The target was the DUF5348 domain-containing protein from Chloroflexota, possibly a single domain of it.

Target sequence: MEAVECRSDTEYAERPLSLLWQGQRYEIAEIFSRWRGPGEKGFCVKTVNGLAFELTYQEISDDWHVRPI

Starting minibinder: NLKKKKAVIKEQLKKQISLGKKVGVDIDEETLDEQVELMAKLSFKDVENVFESHLRFLKKRAEKLKDPKERKKLIKEAEKAHKDFVKKLKKLQ

Structure prediction before any mutation:
């Protein structure tokens, strides 16, 4: 389904590196917005090939949601 | 004009950060100038979509407020600010 890889040497879900959307993997070039709410982290990112996505991580369920923007 | 685009983006980001604090959302304030620089490189449509994403999240959190008057006020304030922002962006295109 949808997934985000955060294989950084920092806390999980702090620096997304790539995302999976509709069976395609996209490398993240830039994170131009990030926010936190109760039990949730959010990011707006731009991929290397120029696409923009909203990524949200639900801490309790350990689920990512990927939404093109 | 790039300077005007950055100013409009920064103003709106500050407004959303302020509204976020009222509903328990922490939009990253420490990198404000860096975020503005990055967003200014996006197309006008992409910028609009980013701030619409923020608006959707703010409204989602505001719906969880228990006081219906405060809930309604914050949602209305956020929607008006976004509408005004979109108008300012379109004037720069």
């Amino acid at each position: 389904m949808e997934a985000v890889e955060c294989r950084s040497d920092t806390e999980y879900a702090e620096r997304p590196l790539s995302l999976l959307w509709q069976g395609q993997r996209y490398e993240i070039a830039e994170i131009f917005s990030r926010w936190r709410g109760p039990g949730e982290k959010g990011f707006c990112v731009k991929t290397v090939n120029g696409l923009a996505f909203e990524l949200t991580y639900q801490e309790i369920s350990d689920d990512w949601h990927v939404r093109p923007i | 004009n790039l300077k005007k685009k950055k100013a409009v983006i920064k103003e709106q980001l500050k407004k959303q950060i302020s509204l976020g604090k009222k509903v328990g959302v922490d939009i990253d304030e420490e990198t404000l100038d860096e975020q503005v620089e990055l967003m200014a490189k996006l197309s006008f449509k992409d910028v609009e979509n980013v701030f619409e994403s923020h608006l959707r999240f703010l409204k989602k959190r505001a719906e969880k407020l228990k006081d219906p008057k405060e809930r309604k006020k914050l949602i209305k304030e956020a929607e008006k600010a976004h509408k005004d922002f979109v108008k300012k962006l379109k004037k720069l295109q």

Every structure and binding outcome described here was computed rather than measured.

So here's the deal with the first candidate, Gln35Glu/Leu38Tyr: it was predicted to bind worse than the start. In the binder's second helix, Leu38 had rested against target Phe32, while Gln35 only grazed the target strand from Phe32 to Arg34. The mutant could not be placed reliably on the target. The new charge, the bulkier ring or both may have been responsible, and the start remained the working design.

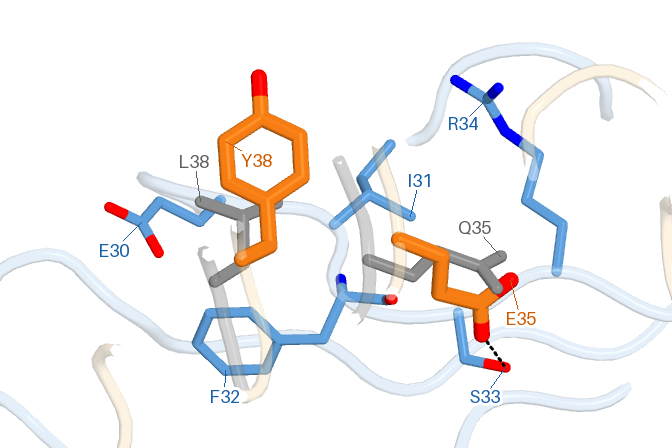
Binder mutations Gln35Glu/Leu38Tyr near target Phe32, Ser33 and Arg34, with old side chains in gray, new ones in orange and target residues in blue. Only one of the repeated predictions is pictured each time, with dashes for its possible hydrogen bonds; the text counts only contacts that most of the models share.

For Ile27Glu, the predicted outcome was a loss of affinity. Ile27 sat in a binder loop and lay against target Trp35, and with glutamate there, no convincing complex emerged. A carboxylate was presumably a poor substitute for a hydrocarbon side chain beside the largely nonpolar indole ring. Isoleucine stayed.

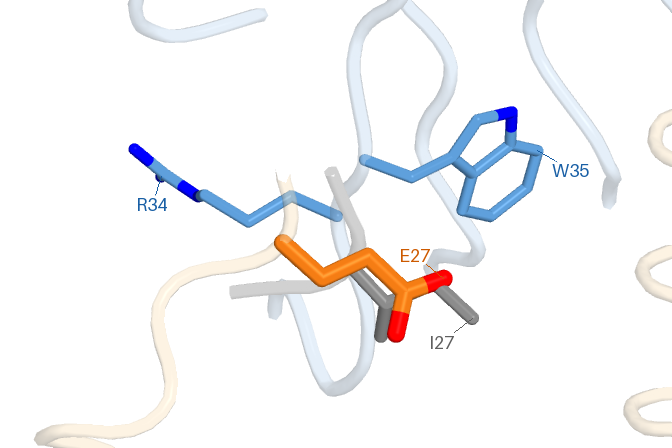
Ile27Glu on the binder, beside target Arg34 and Trp35.

In the computational screen, His54Leu was predicted to weaken binding. From the binder's third helix, His54 had both hydrogen-bonded to target Ser33 and leaned on target Trp35. The leucine version had no dependable binding geometry and was dropped. Leucine offers neither a flat ring nor polar side-chain atoms, so I suspect hydrophobicity alone was insufficient here.

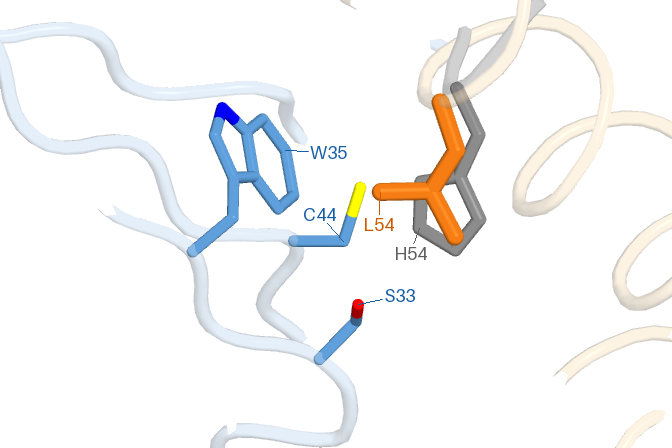
His54Leu on the binder, with target Ser33, Trp35 and Cys44.

My read on the prediction for Ala7Glu/Asp26His: probably no real difference in affinity. Binder position 7, in the first helix, made no lasting target contact with either side chain. Binder loop residue 26 kept its backbone-to-backbone hydrogen bond with target Arg36, which likely explains the tolerance. Histidine added some packing against that arginine without an evident payoff, and neither mutation was kept.

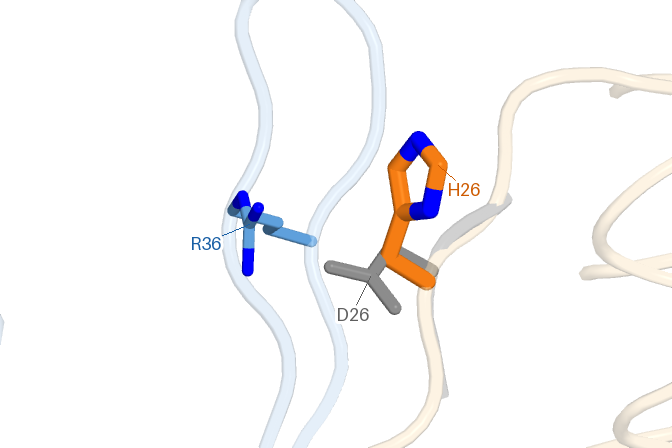
Asp26His on the binder, next to target Arg36.

Modelled binding after Phe57Tyr was, tentatively, unchanged. Phe57, in the binder's third helix, had nestled against target Trp35 and Glu40. Tyrosine preserved both contacts and added a hydrogen bond to Glu40. Such a bond may only repay the cost of taking both groups away from water, and the working design retained phenylalanine.

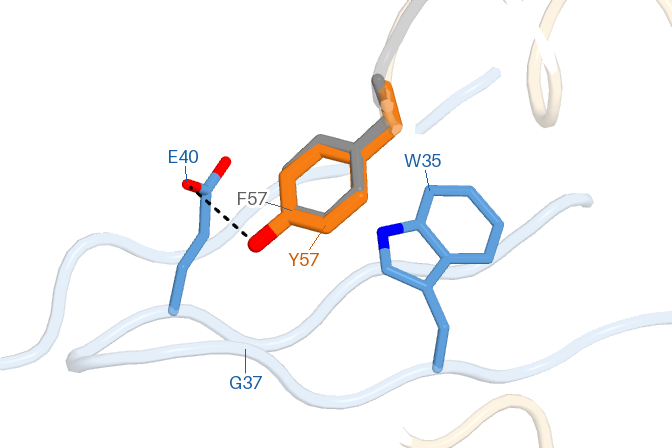
Phe57Tyr on the binder, with target Trp35, Gly37 and Glu40.

The deal with Phe57Arg was that it was expected to bind about the same. Arginine still reached target Trp35 and formed a salt bridge with target Glu54. Elsewhere, binder Gln35 gained packing against target Ser33, as did binder Val50 against target Ile69. However, binder His54 lost its hydrogen bond to target Ser33, and binder Lys60 its salt bridge to target Glu40. The changes plausibly cancelled, and the mutation was set aside.

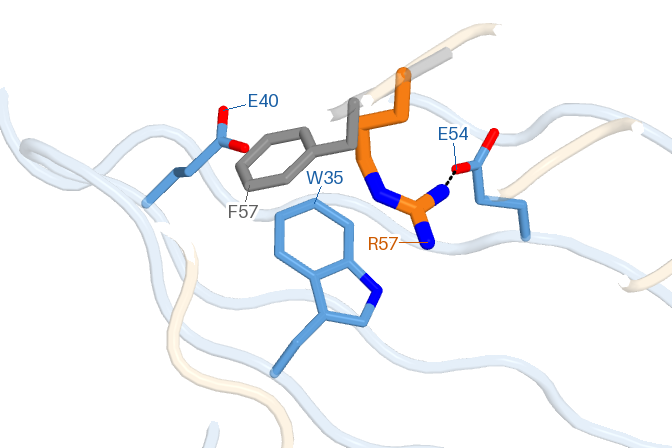
Phe57Arg on the binder, with target Trp35, Glu40 and Glu54.

For Leu42Ile, the predicted outcome was no change in affinity. This binder loop leucine had touched target Phe32 and Lys46, whereas isoleucine touched only Phe32. That suggested the lysine contact was dispensable and either aliphatic shape could cover the aromatic ring. Leucine stayed in place.

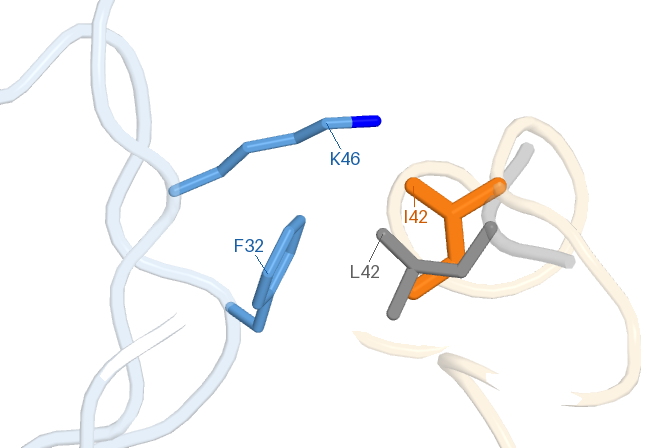
Leu42Ile on the binder, near target Phe32 and Lys46.

The screen predicted that Asp46Gln would strengthen binding. In the binder's third helix, aspartate had just brushed target Lys46, and glutamate made similarly faint contact with target Gly50 and Ala52. Those contacts did not explain the gain, although removing a charge at the interface edge might have made it easier to shed water. This candidate became the working design.

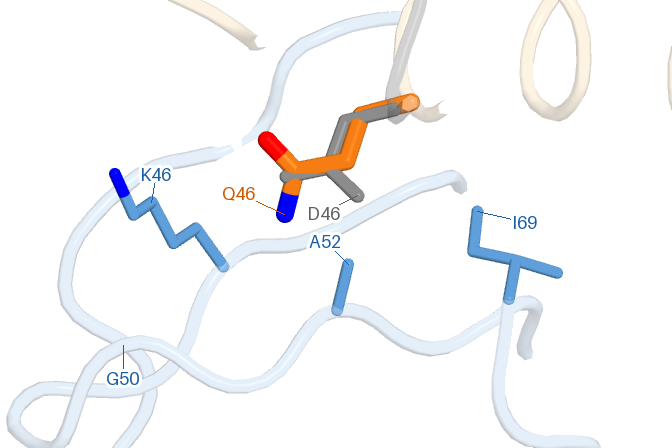
Asp46Gln on the binder, with target Lys46, Gly50, Ala52 and Ile69.

Here's my read on Ser53Asn: a predicted loss in affinity against the new working design. Ser53, also in the binder's third helix, had hydrogen-bonded to target Glu54 and Arg67. Asparagine left the binder's placement uncertain and was not adopted. Its amide may have been unable to reproduce the geometry of the small hydroxyl, leaving polar atoms poorly partnered.

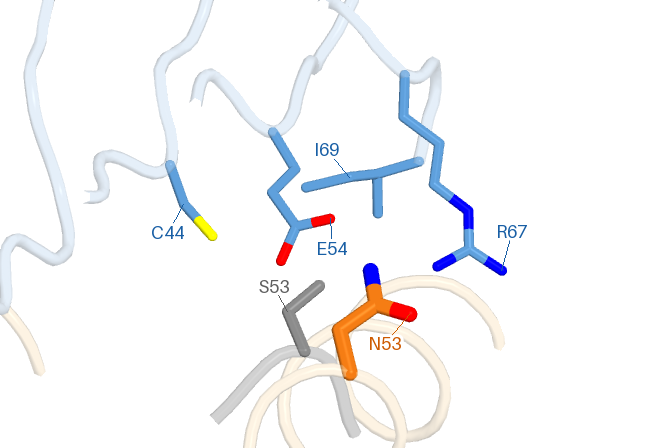
Ser53Asn on the binder, with target Cys44, Glu54, Arg67 and Ile69.

Computed binding after Phe57Lys looked unchanged. The binder's phenylalanine had contacted target Trp35, Gly37 and Glu40, and lysine held on to Trp35 alone. Binder Val50 shifted from target Cys44 to Ile69, while binder His54 and Lys60 again lost their polar links to target Ser33 and Glu40. Lysine's long hydrocarbon stem apparently stood in for the ring, but it was not carried forward.

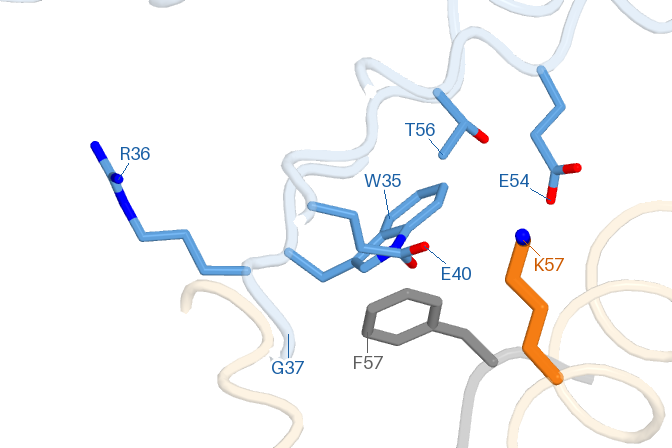
Phe57Lys on the binder, with target residues including Trp35, Gly37 and Glu40.

As for Val86Ala, the deal was about the same predicted binding. The position lay in the binder's fourth helix, where neither valine nor alanine consistently met the target. Trimming it presumably left the interface alone, and the working design kept valine.

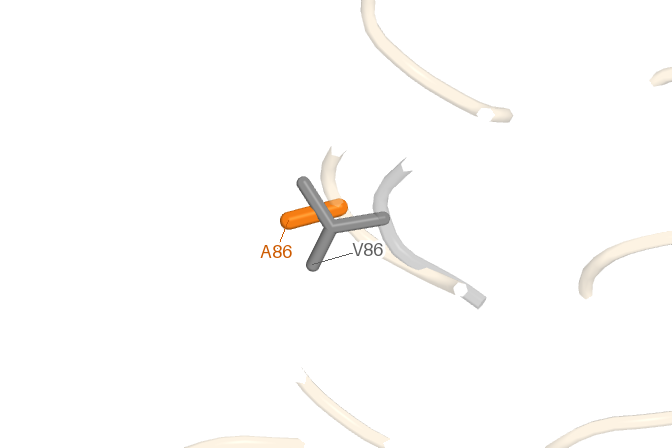
Val86Ala on the binder, with no target residue close enough to draw.

The predicted outcome for Ile27Ser was a loss of affinity. Serine replaced the binder loop's hydrophobic contact with target Trp35, and no trustworthy bound arrangement resulted. Since a small neutral residue had now fared poorly, as glutamate had, the likely common cause was lost nonpolar packing rather than charge alone. Ile27 was retained.

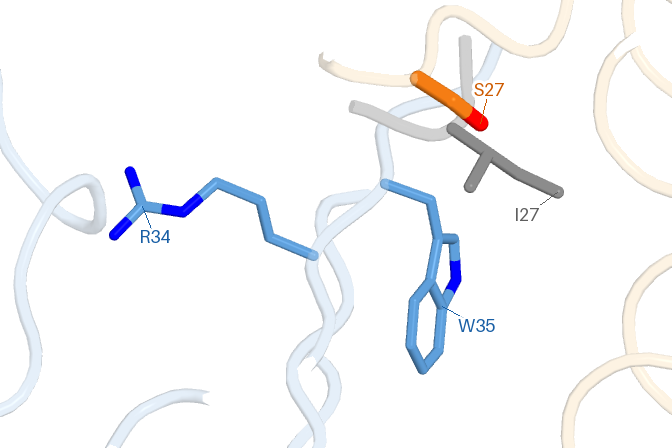
Ile27Ser on the binder, beside target Arg34 and Trp35.

In the screen, Phe57Ser was predicted to weaken binding. Serine made no stable contact where the ring had met target Trp35, Gly37 and Glu40. The binder also lost Val50's packing with target Cys44, His54's hydrogen bond to target Ser33 and Arg56's salt bridge to target Glu54. Tyrosine, arginine and lysine had all reached target Trp35, so serine was probably too short, and it was discarded.

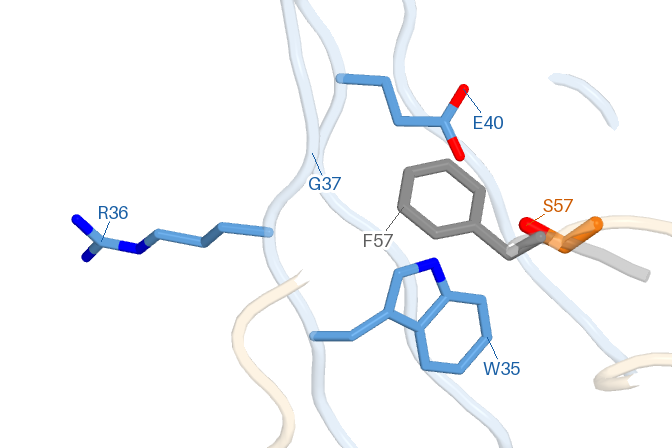
Phe57Ser on the binder, with target Trp35, Arg36, Gly37 and Glu40.

My read on Gln35Asn/Arg61Tyr: an expected gain in affinity. Binder Asn35 settled against target Phe32, which glutamine had only skimmed. In the binder's third helix, Arg61 had touched the target's loop residue Pro38, while tyrosine covered both Gly37 and Pro38 and hydrogen-bonded to target Glu40. Binder Phe57 also picked up target Thr56. Aromatic rings often fit well against glycine and proline, but neither mutation was tested alone, so the credit belonged to the pair. Both joined Gln46 in the working design.

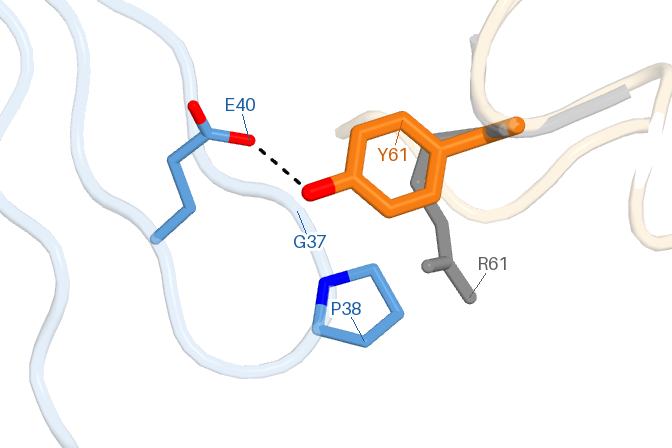
Arg61Tyr on the binder, with target Gly37, Pro38 and Glu40.

Predicted binding after Asp26Lys was unchanged, tentatively. The binder loop kept its main-chain hydrogen bond with target Arg36 despite the charge reversal. Together with the earlier histidine variant, this suggested that backbone position mattered more here than side-chain identity. Aspartate stayed.

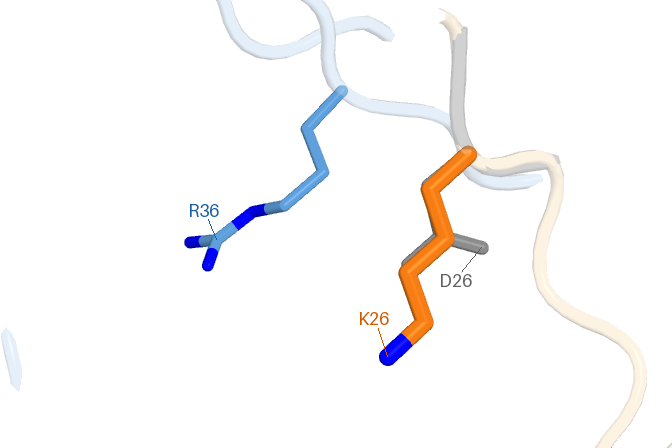
Asp26Lys on the binder, next to target Arg36.

So here's the deal with Val25Asp/His54Val: it was predicted to bind far worse. Binder loop residue Val25 and helical His54 had both pressed against target Trp35, with the histidine also bonding to target Ser33. The mutant yielded no credible complex and was rejected. Disturbing two contacts with the same tryptophan, one by introducing a charge, could account for the large drop, though the individual effects could not be separated.

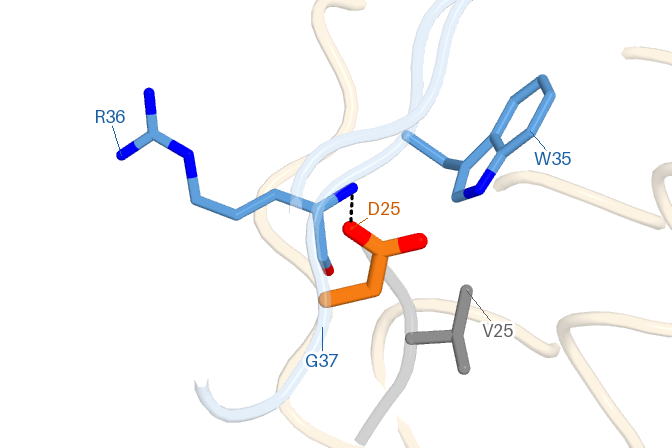
Val25Asp on the binder, with target Trp35, Arg36 and Gly37.

The screen predicted that Ser53Ile would strengthen binding greatly. Serine's hydrogen bond to target Glu54 gave way to isoleucine packing against target Trp35, Glu54 and Ile69. Binder Gln46 and Val50 also gained contact with target Ile69, while binder Asn49 lost it. Given the asparagine result, the site seemed to welcome extra bulk when it was nonpolar and could bridge the target's tryptophan and isoleucine. The mutation was kept.

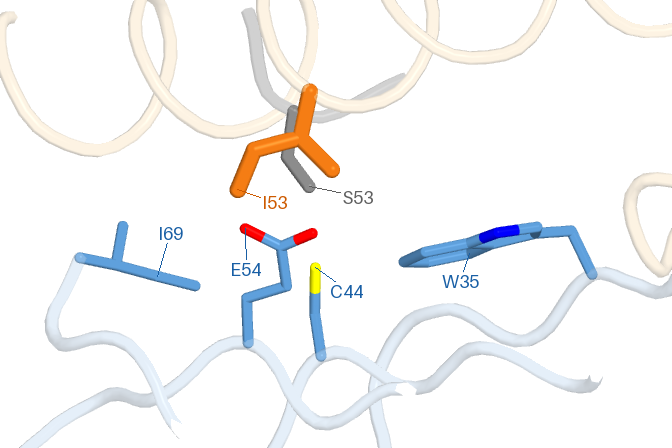
Ser53Ile on the binder, with target Trp35, Cys44, Glu54 and Ile69.

The best design overall was Gln35Asn/Asp46Gln/Ser53Ile/Arg61Tyr, with a confidently modelled interface and far better predicted binding than the start.

Final sequence: NLKKKKAVIKEQLKKQISLGKKVGVDIDEETLDENVELMAKLSFKQVENVFEIHLRFLKKYAEKLKDPKERKKLIKEAEKAHKDFVKKLKKLQ

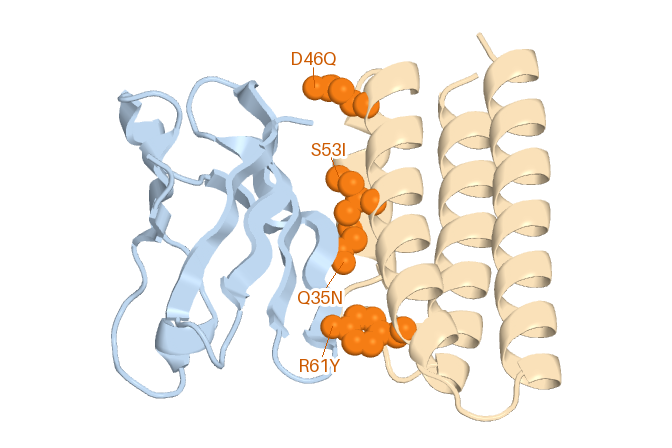
The whole final complex, with the target in pale blue, the binder in pale orange and side chains that differ from the start as orange spheres.

For this target, the predictions favored covering two aromatic strand residues, Trp35 and Phe32. In the best design, target Trp35 was surrounded by binder Val25, Ile27, Ile53, His54 and Phe57. Binder positions 27 and 53 did best with a branched hydrophobic side chain, and 57 accepted aromatic or long basic residues that reached the ring. Histidine was preferred at 54, though probably not for its hydrogen bond alone, which some candidates lost with no net predicted penalty. Target Phe32 was covered by binder Asn35 and the nonpolar Leu38, Met39, Leu42 and Val50, with isoleucine also tolerated at 42.

Around that core, the predictions favored neutral glutamine over aspartate at binder position 46, and Tyr61 over the target's Gly37 and Pro38 when introduced together with Asn35. Binder residues 26 and 28 made backbone hydrogen bonds to target Arg36 and Arg34, with little side-chain preference at 26. Binder Arg56 and Lys60 supplied salt bridges to target Glu54 and Glu40, although neither was mutated directly.

The binder substitutions to avoid, going by the predictions, were glutamate or serine at 27, asparagine at 53, leucine at 54 and a side chain as short as serine at 57. Gln35Glu/Leu38Tyr and especially Val25Asp/His54Val were disfavored as pairs.